Mutating a nanobody against a haloacid dehalogenase-like hydrolase

The target is a haloacid dehalogenase-like hydrolase from Mycosphaerellales, possibly a single domain of it.

Target sequence: MATSEKNVVFDVVGTLVGYEVLNEAIDKRMGDRLRAQGIEPSFMGYTWIEVAEREYTYLSMSGKYVTFAGCFEQLFWRILFKAGIVNARDFASTDDLTYIMEEGYMKLQLRPGAS

Starting nanobody, numbered sequentially along the chain: EVQLLESGGGLVQAGDSLRLSCAASGRTDSIYGIGWFRQAPGKEREFVAAIFWNEIDNYYADSVKGRFTISRDNAKNTVYLQMNSLKPEDTAIYYCAADRKKFPYSVDPAEDYDYWGQGTQVTVSS

Co-folded model of the target and the binder:
């Protein structure tokens, strides 16, 4: 009950609430490492989705038949690089990515909401 | 090892409908998507439609959007291609193919699909 005003604001913003499961998975798996680099897991999650939506849209408009999940998965390393992590493969592993895809991304698909 | 068997092809008139089936057997727990491809005589095989277990959207070639619908049986062993408003240009051998990748990226390259059916002929006369 003490958080009702904050919860209402989150509900109105929509996008932040829509990514919560993904952000939690990023945080559980990589949160301490990200914060040590000055990166918030929630900002990484938001940026990752936004870039994937843009990439997916551009590829679809160019006549390419690609999946959103594939675009999202392949962008993981680029998002880390753009956040300033020069050696992303030293910072994170495919096991980290697998966890986040299964515990974060896959569970977004159960959420009703606007894309 | 996965086996795919297409059925439902035949000879129809322009404007008719057909439903193709792709029945999967064997290690079906190892596949995460089914695509349909077609090949007309003297032409390269082309992508038609695909459905993936881990995607909300289904995928269609521009030439069939609005006319064809891909769907998956609740039992998850059979995928259907409903083909409405058929045109003579739809005449081809139709193949289904299975993808083992859990999160596939490219939908339309035939080389991304691991298992293939033998094909079923669809002929649309004017």
């Amino acid at each position: 009950m003490a958080t009702s005003e904050k919860n209402v604001v989150f509900d109105v913003v929509g996008t932040l609430v829509g990514y919560e499961v993904l952000n939690e998975a990023i945080d559980k798996r990589m949160g301490d490492r990200l914060r040590a680099q000055g990166i918030e897991p929630s900002f990484m999650g938001y940026t990752w989705i936004e870039v994937a939506e843009r990439e997916y849209t551009y590829l679809s408009m160019s006549g390419k038949y690609v999946t959103f999940a594939g675009c999202f998965e392949q962008l993981f390393w680029r998002i880390l690089f753009k956040a300033g992590i020069v050696n992303a493969r030293d910072f994170a592993s495919t096991d980290d990515l697998t966890y986040i895809m299964e515990e974060g991304y896959m569970k977004l698909q159960l959420r009703p909401g606007a894309s | 090892e996965v086996q795919l068997l297409e059925s439902g092809g035949g000879l129809v008139q322009a404007g008719d409908s057909l439903r193709l089936s792709c029945a999967a057997s064997g290690r079906t727990d190892s596949i995460y998507g089914i695509g349909w491809f077609r090949q007309a005589p003297g032409k390269e095989r082309e992508f038609v439609a695909a459905i993936f277990w881990n995607e909300i959207d289904n995928y269609y070639a521009d030439s069939v959007k609005g006319r064809f619908t891909i769907s998956r049986d609740n039992a998850k062993n059979t995928v259907y291609l409903q083909m409405n408003s058929l045109k003579p240009e739809d005449t081809a051998i139709y193949y289904c193919a299975a993808d083992r990748k859990k999160f596939p990226y490219s939908v339309d390259p035939a080389e991304d699909y691991d298992y293939w059916g033998q094909g079923t002929q669809v002929t649309v006369s004017s």

All structures and binding changes here are computed predictions, not experimental observations.

The first step mutates lysine 102 to arginine, phenylalanine 103 to valine and proline 104 to glutamine in the nanobody's CDR3 loop, and is predicted to be damaging. Neither design settles reliably on the target, so contacts cannot explain why. The starting design remains the parent sequence, on which the next step builds.

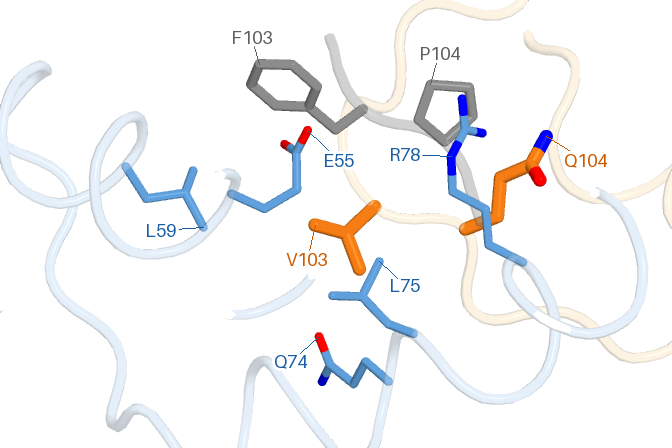
Phenylalanine 103 to valine and proline 104 to glutamine, overlaid near target Leu59, Gln74 and Arg78, with old side chains gray, new ones orange and target residues blue. Throughout, dashed lines are the polar contacts of just the one model drawn; the discussion ignores those that don't recur across predictions.

Mutating phenylalanine 103 to threonine alone is also predicted to be damaging. The placement stays uncertain, though a small polar residue may be a poor substitute for a large hydrophobic ring.

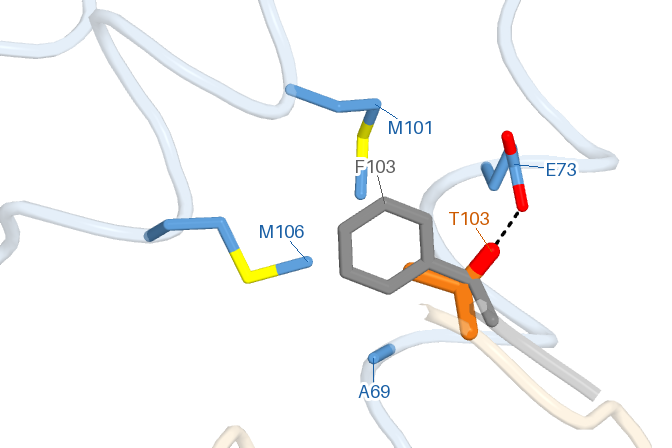
Phenylalanine 103 to threonine, with target Ala69, Glu73, Met101 and Met106.

Next come glutamate 55 to tryptophan and aspartate 57 to tyrosine in CDR2, with phenylalanine 103 to histidine. The set is predicted to be damaging. It replaces two acids with bulky rings, but yields no dependable contacts to interpret.

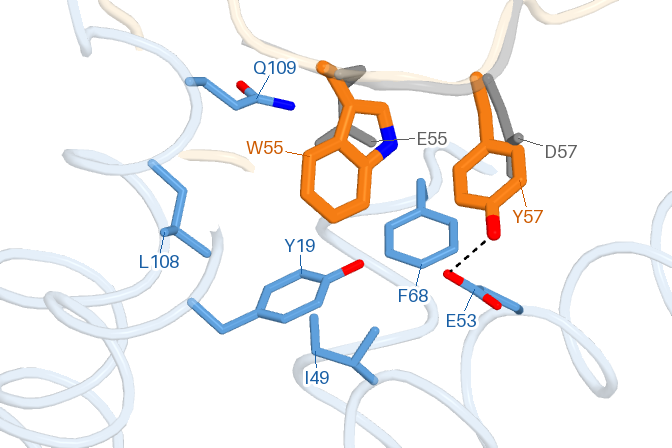
Glutamate 55 to tryptophan and aspartate 57 to tyrosine, overlaid near target Tyr19, Ile49 and Phe68.

In CDR3, tyrosine 105 to asparagine is predicted to be damaging. The side chain becomes shorter and more polar, and the binding mode remains unresolved.

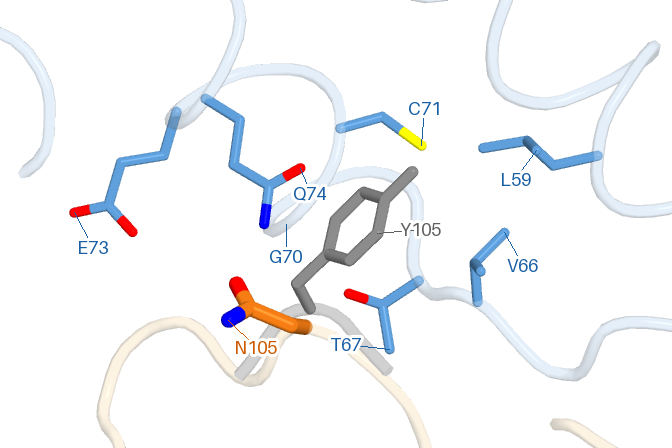
Tyrosine 105 to asparagine, with target Val66, Thr67, Gly70 and Cys71.

Pairing phenylalanine 52 to leucine with serine 106 to proline is predicted to be damaging. Proline restricts a loop's backbone, but with no trustworthy complex, neither mutation can be blamed.

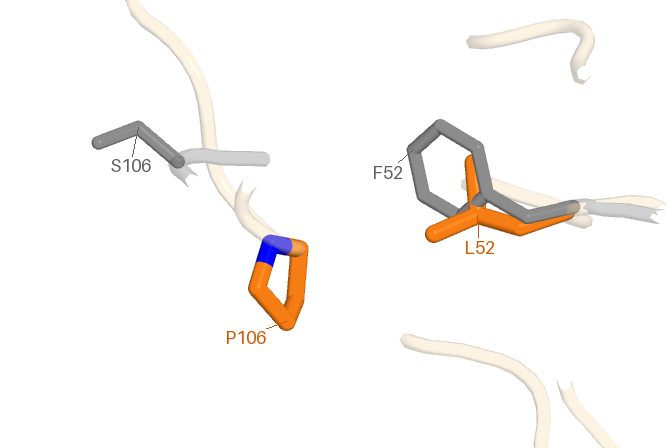
Phenylalanine 52 to leucine and serine 106 to proline, overlaid, with no target residue close enough to draw.

Tyrosine 59 to aspartate, which adds a negative charge to CDR2, is predicted to be damaging. Again there are no reliable contacts to consult, and the parent sequence is still the starting design.

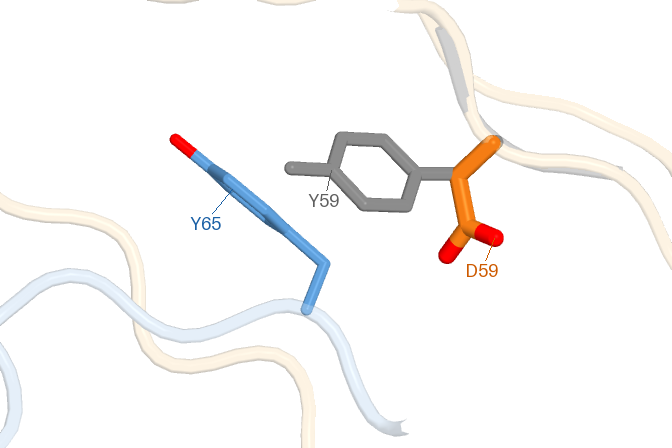
Tyrosine 59 to aspartate, overlaid near target Tyr65.

The following step mutates tyrosine 105 to methionine and is predicted to be advantageous. A defined interface emerges: Met105 rests against Gly70 and Cys71 in a target helix, and its backbone hydrogen-bonds to that of target Thr67. Glycine leaves room on a helix surface, which a flexible, nonpolar side chain may fill better than a rigid ring or a short amide. This becomes the parent sequence.

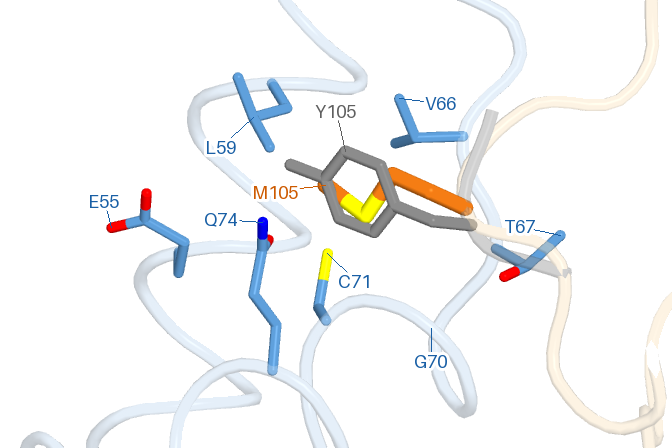
Tyrosine 105 to methionine, with target Thr67, Gly70 and Cys71.

In CDR2, asparagine 54 to tyrosine, isoleucine 56 to proline and tyrosine 59 to lysine are together predicted to be highly advantageous. Tyr54 keeps the contact with target Met106 and adds a backbone hydrogen bond to target Tyr105. Pro56 lies against target Phe68, where isoleucine only grazed target Gln109. Lys59 trades packing on target Thr67 for hydrogen bonds to target Tyr56 and the Val66 backbone, which suit its long reach and amino group.

Nearby, the nanobody's Glu55 shifts its packing from target Ala69 to Phe68, while its Asp62 and Val107 give up contacts with target Tyr65. The credit cannot be divided, and all three mutations enter the parent sequence.

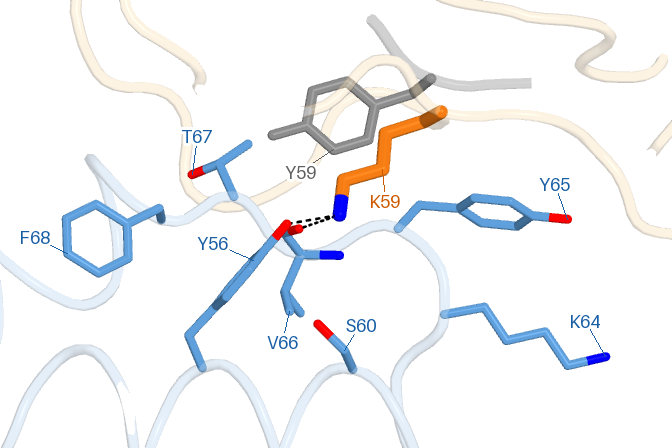
Tyrosine 59 to lysine, with target Tyr56, Val66 and Thr67.

Mutating aspartate 57, lysine 102 and aspartate 108 each to phenylalanine is predicted to be severely damaging. In the parent sequence, Asp57 hydrogen-bonds to target Tyr56, Lys102 forms a salt bridge with target Glu102 and touches Met106, and Asp108 leans on target Tyr65. Phenylalanine can supply neither polar interaction, which may be why the variant has no clear placement.

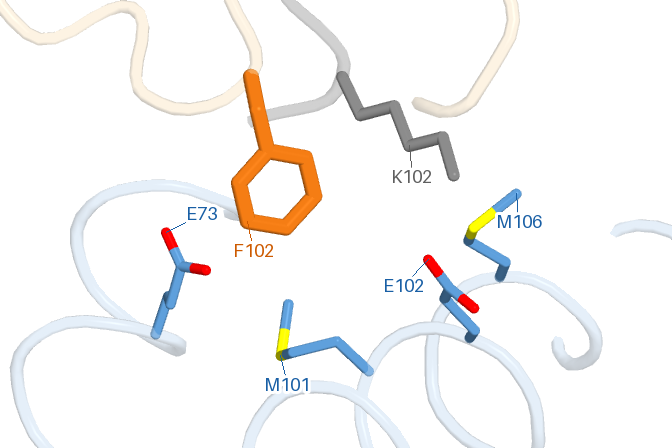
Lysine 102 to phenylalanine, overlaid near target Glu102 and Met106.

On its own, serine 106 to histidine is predicted to be tolerated, with essentially no change. Serine only brushes target residues 65 to 67, whereas histidine sits against Val66. The nanobody's Met105 also reaches target Val66, and its Pro56 reaches target Phe10. Extra contact need not mean a better design, and the mutation is not kept.

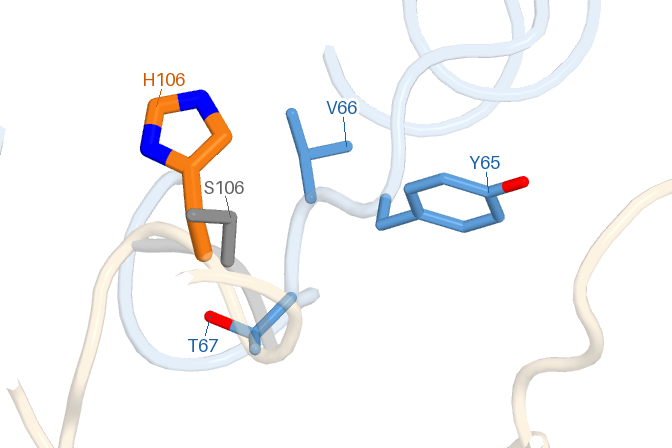
Serine 106 to histidine, with target Tyr65, Val66 and Thr67.

Combining aspartate 57 to asparagine with serine 106 to histidine is predicted to be advantageous. The nanobody shifts, His106 again meets target Val66, and Asn57 preserves the hydrogen bond to target Tyr56 while gaining contact with target Glu5. Since histidine alone made no difference, asparagine probably drives the gain, at least in this pairing. A neutral amide can hydrogen-bond without repelling a nearby glutamate. Both mutations join the parent sequence.

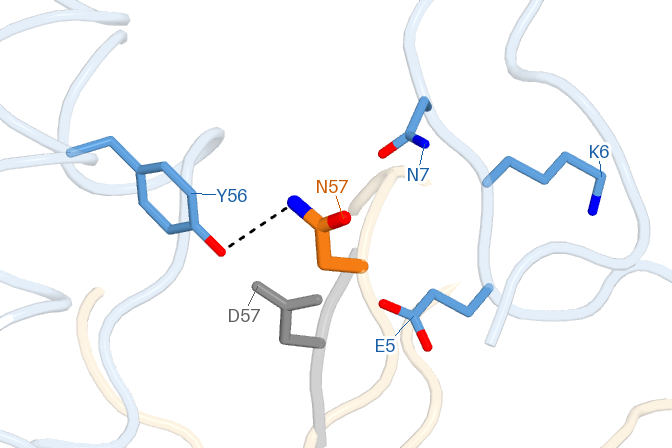
Aspartate 57 to asparagine, with target Glu5 and Tyr56.

Tyrosine 54 to glutamate, methionine 105 to glutamine and histidine 106 to isoleucine are jointly predicted to be very damaging. Glu54 still touches target Met106 but lacks the bond to target Tyr105. Gln105 keeps most of methionine's contacts, exchanging target Val66 for Leu59, and Ile106 moves from target Val66 to Lys64. The nanobody shifts and regains contacts with target Tyr65, but its Glu55 loses its hold on target Phe68 and Ala69. That loss, or placing polar groups against nonpolar surface, could explain the result.

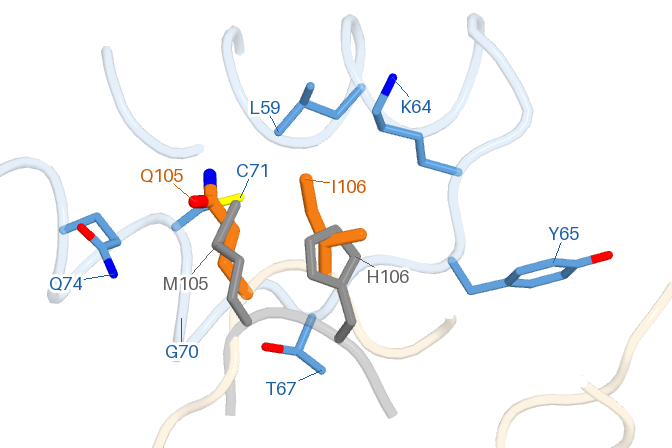
Methionine 105 to glutamine and histidine 106 to isoleucine, with target Lys64, Gly70 and Cys71.

A step joining asparagine 57 to glutamate with lysine 102 to methionine is predicted to be strongly damaging. The complex becomes uncertain. Plausibly both mutations contribute, since one returns an acid to the neighborhood of target Glu5 and the other removes the charge that paired with target Glu102.

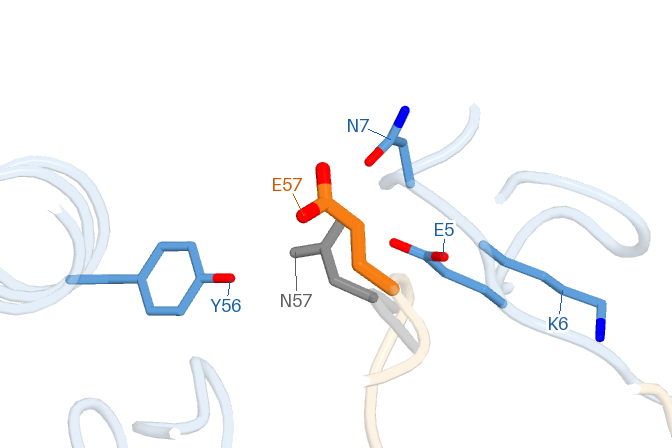
Asparagine 57 to glutamate, overlaid near target Glu5 and Tyr56.

Proline 56 to glutamate together with asparagine 57 to glutamate is likewise predicted to be severely damaging. No dependable placement survives, even with Lys102 intact. The proline that lay on target Phe68 is gone, and three consecutive glutamates in CDR2 may be unwelcome near target Glu5.

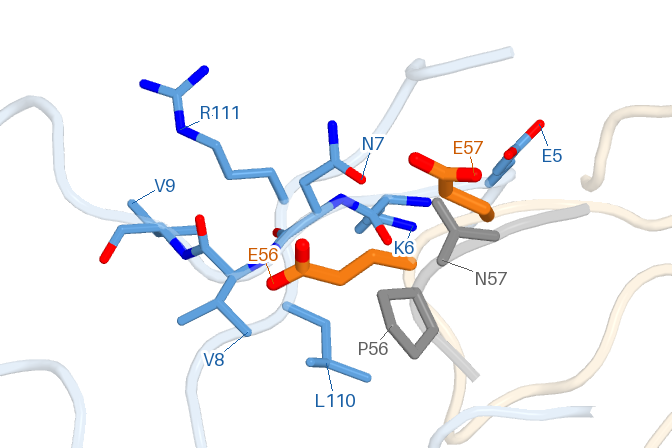
Proline 56 and asparagine 57 each to glutamate, overlaid near target Glu5, Val8 and Leu110.

Mutating tyrosine 54 to leucine, proline 56 to isoleucine and methionine 105 to tyrosine is predicted to be highly damaging. Leu54 retains target Met106 but loses the bond to target Tyr105, and Ile56 makes no lasting contact. As the nanobody shifts, it regains contacts with target Tyr65, but Glu55 stops packing on target Phe68 and His106 leaves target Val66. The nanobody's Tyr105 reproduces methionine's contacts, so the visible losses lie mostly in CDR2, although touching the same residues does not guarantee an equal fit.

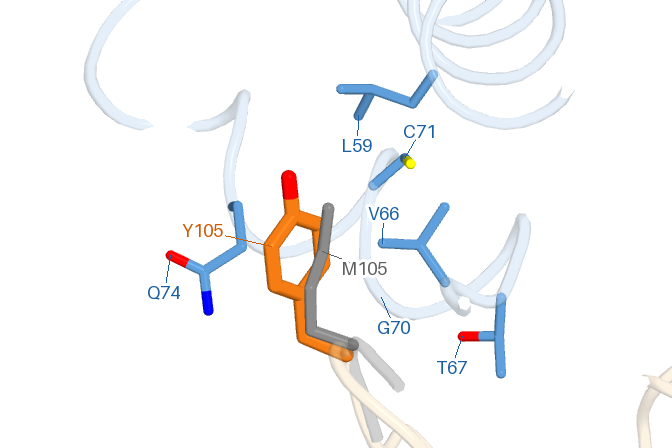
Methionine 105 to tyrosine, with target Val66, Gly70, Cys71 and Gln74.

With tryptophan 53 to histidine, glutamate 55 to asparagine and lysine 102 to tyrosine, the step is predicted to be very damaging. The variant has no reliable binding mode. Trp53 had no persistent target contact, so the likelier causes are the lost salt bridge and the removal of Glu55, which packs against target Thr67 and Phe68 and hydrogen-bonds to the backbone of Phe68 and Ala69.

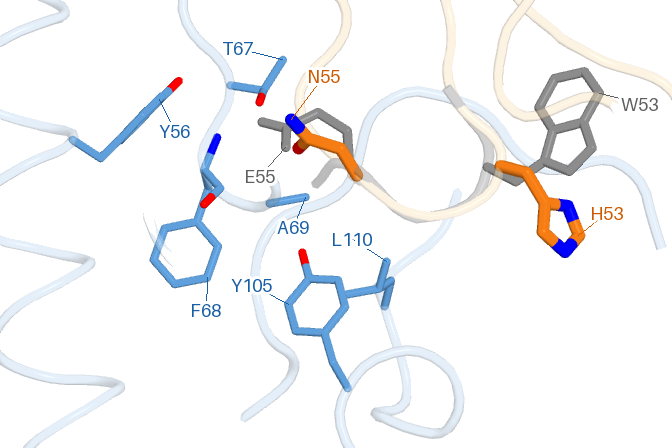
Tryptophan 53 to histidine and glutamate 55 to asparagine, overlaid near target Thr67, Phe68 and Ala69.

Two mutations that conserve charge, glutamate 55 to aspartate and aspartate 108 to glutamate, are predicted to be damaging. Asp55 keeps both backbone hydrogen bonds and adds packing on target Ala69, while Glu108 still touches target Tyr65. Only the contact between His106 and target Val66 disappears, so the contacts explain little.

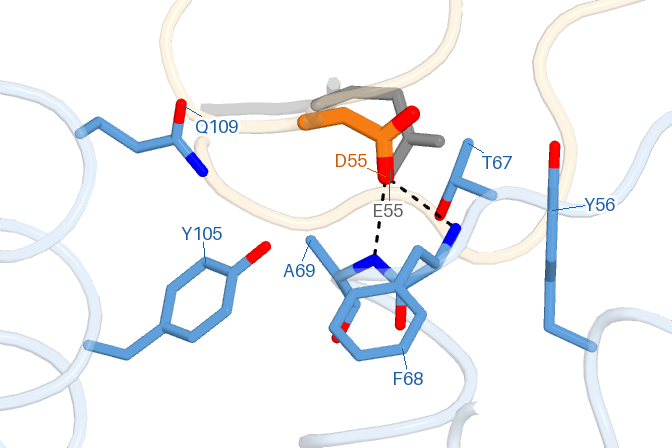
Glutamate 55 to aspartate, made alongside the mutation at 108, with target Thr67, Phe68 and Ala69.

Taken alone, glutamate 55 to aspartate is predicted to be damaging too. The hydrogen bonds persist, but Asp55 no longer packs on target Phe68, and His106 again leaves target Val66. Renewed contacts from Asp62 and Val107 to target Tyr65 do not compensate. In both aspartate variants, the shorter side chain may preserve its bonds at the cost of a poorer fit elsewhere.

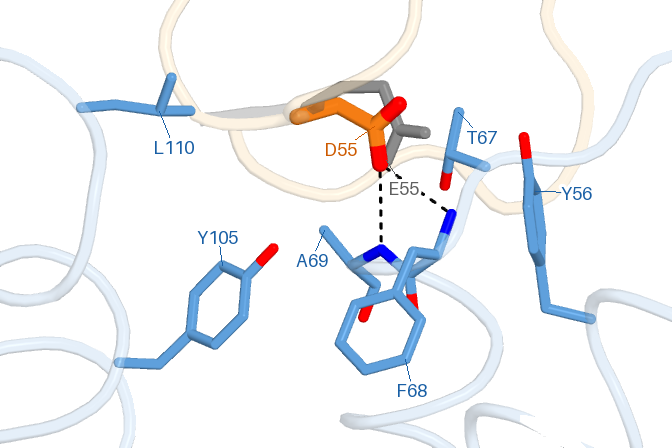
Glutamate 55 to aspartate alone, with target Thr67, Phe68 and Ala69.

The best design overall carries Tyr54, Pro56, Asn57, Lys59, Met105 and His106. It has a confidently modelled interface and is predicted to bind far better than the start.

Its sequence is: EVQLLESGGGLVQAGDSLRLSCAASGRTDSIYGIGWFRQAPGKEREFVAAIFWYEPNNKYADSVKGRFTISRDNAKNTVYLQMNSLKPEDTAIYYCAADRKKFPMHVDPAEDYDYWGQGTQVTVSS

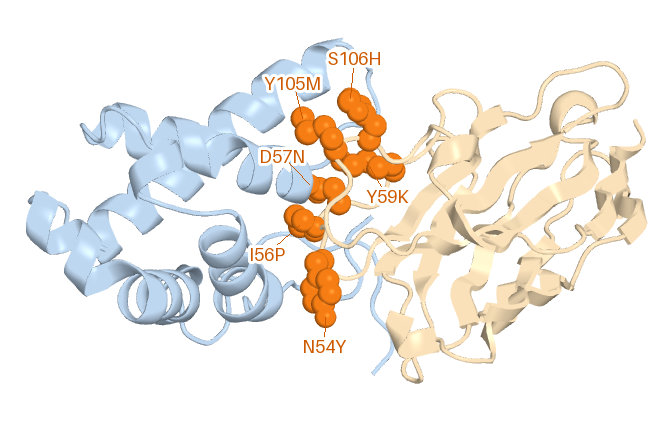
The final complex, with the target pale blue, the nanobody pale orange and the mutated side chains as orange spheres.

The predictions favor a binder that grips target residues 65 to 71 with both CDR2 and CDR3. In CDR3, they favor flexible, nonpolar methionine at 105 over target Gly70 and Cys71, with the backbone of nanobody residues 104, 105 and 107 bonding to target Thr67 and Tyr65. The best design also keeps positively charged Lys102 opposite target Glu102, and a large hydrophobic ring, Phe103, against target Ala69, Glu73, Met101, Tyr105 and Met106. Histidine at 106 brings no predicted benefit alone.

In CDR2, the predictions favor full-length glutamate at 55, bonding to the backbone of target Phe68 and Ala69, and a neutral amide at 57 between target Glu5 and Tyr56. Tyr54 on target Met106, Pro56 on target Phe68 and Lys59 reaching target Tyr56 and Val66 are supported as a group.

The predictions argue against shortening Glu55, putting threonine at 103 or placing a polar amide at 105. Acids at 57 and loss of the charge at 102 also look best avoided, though that evidence comes from combined mutations.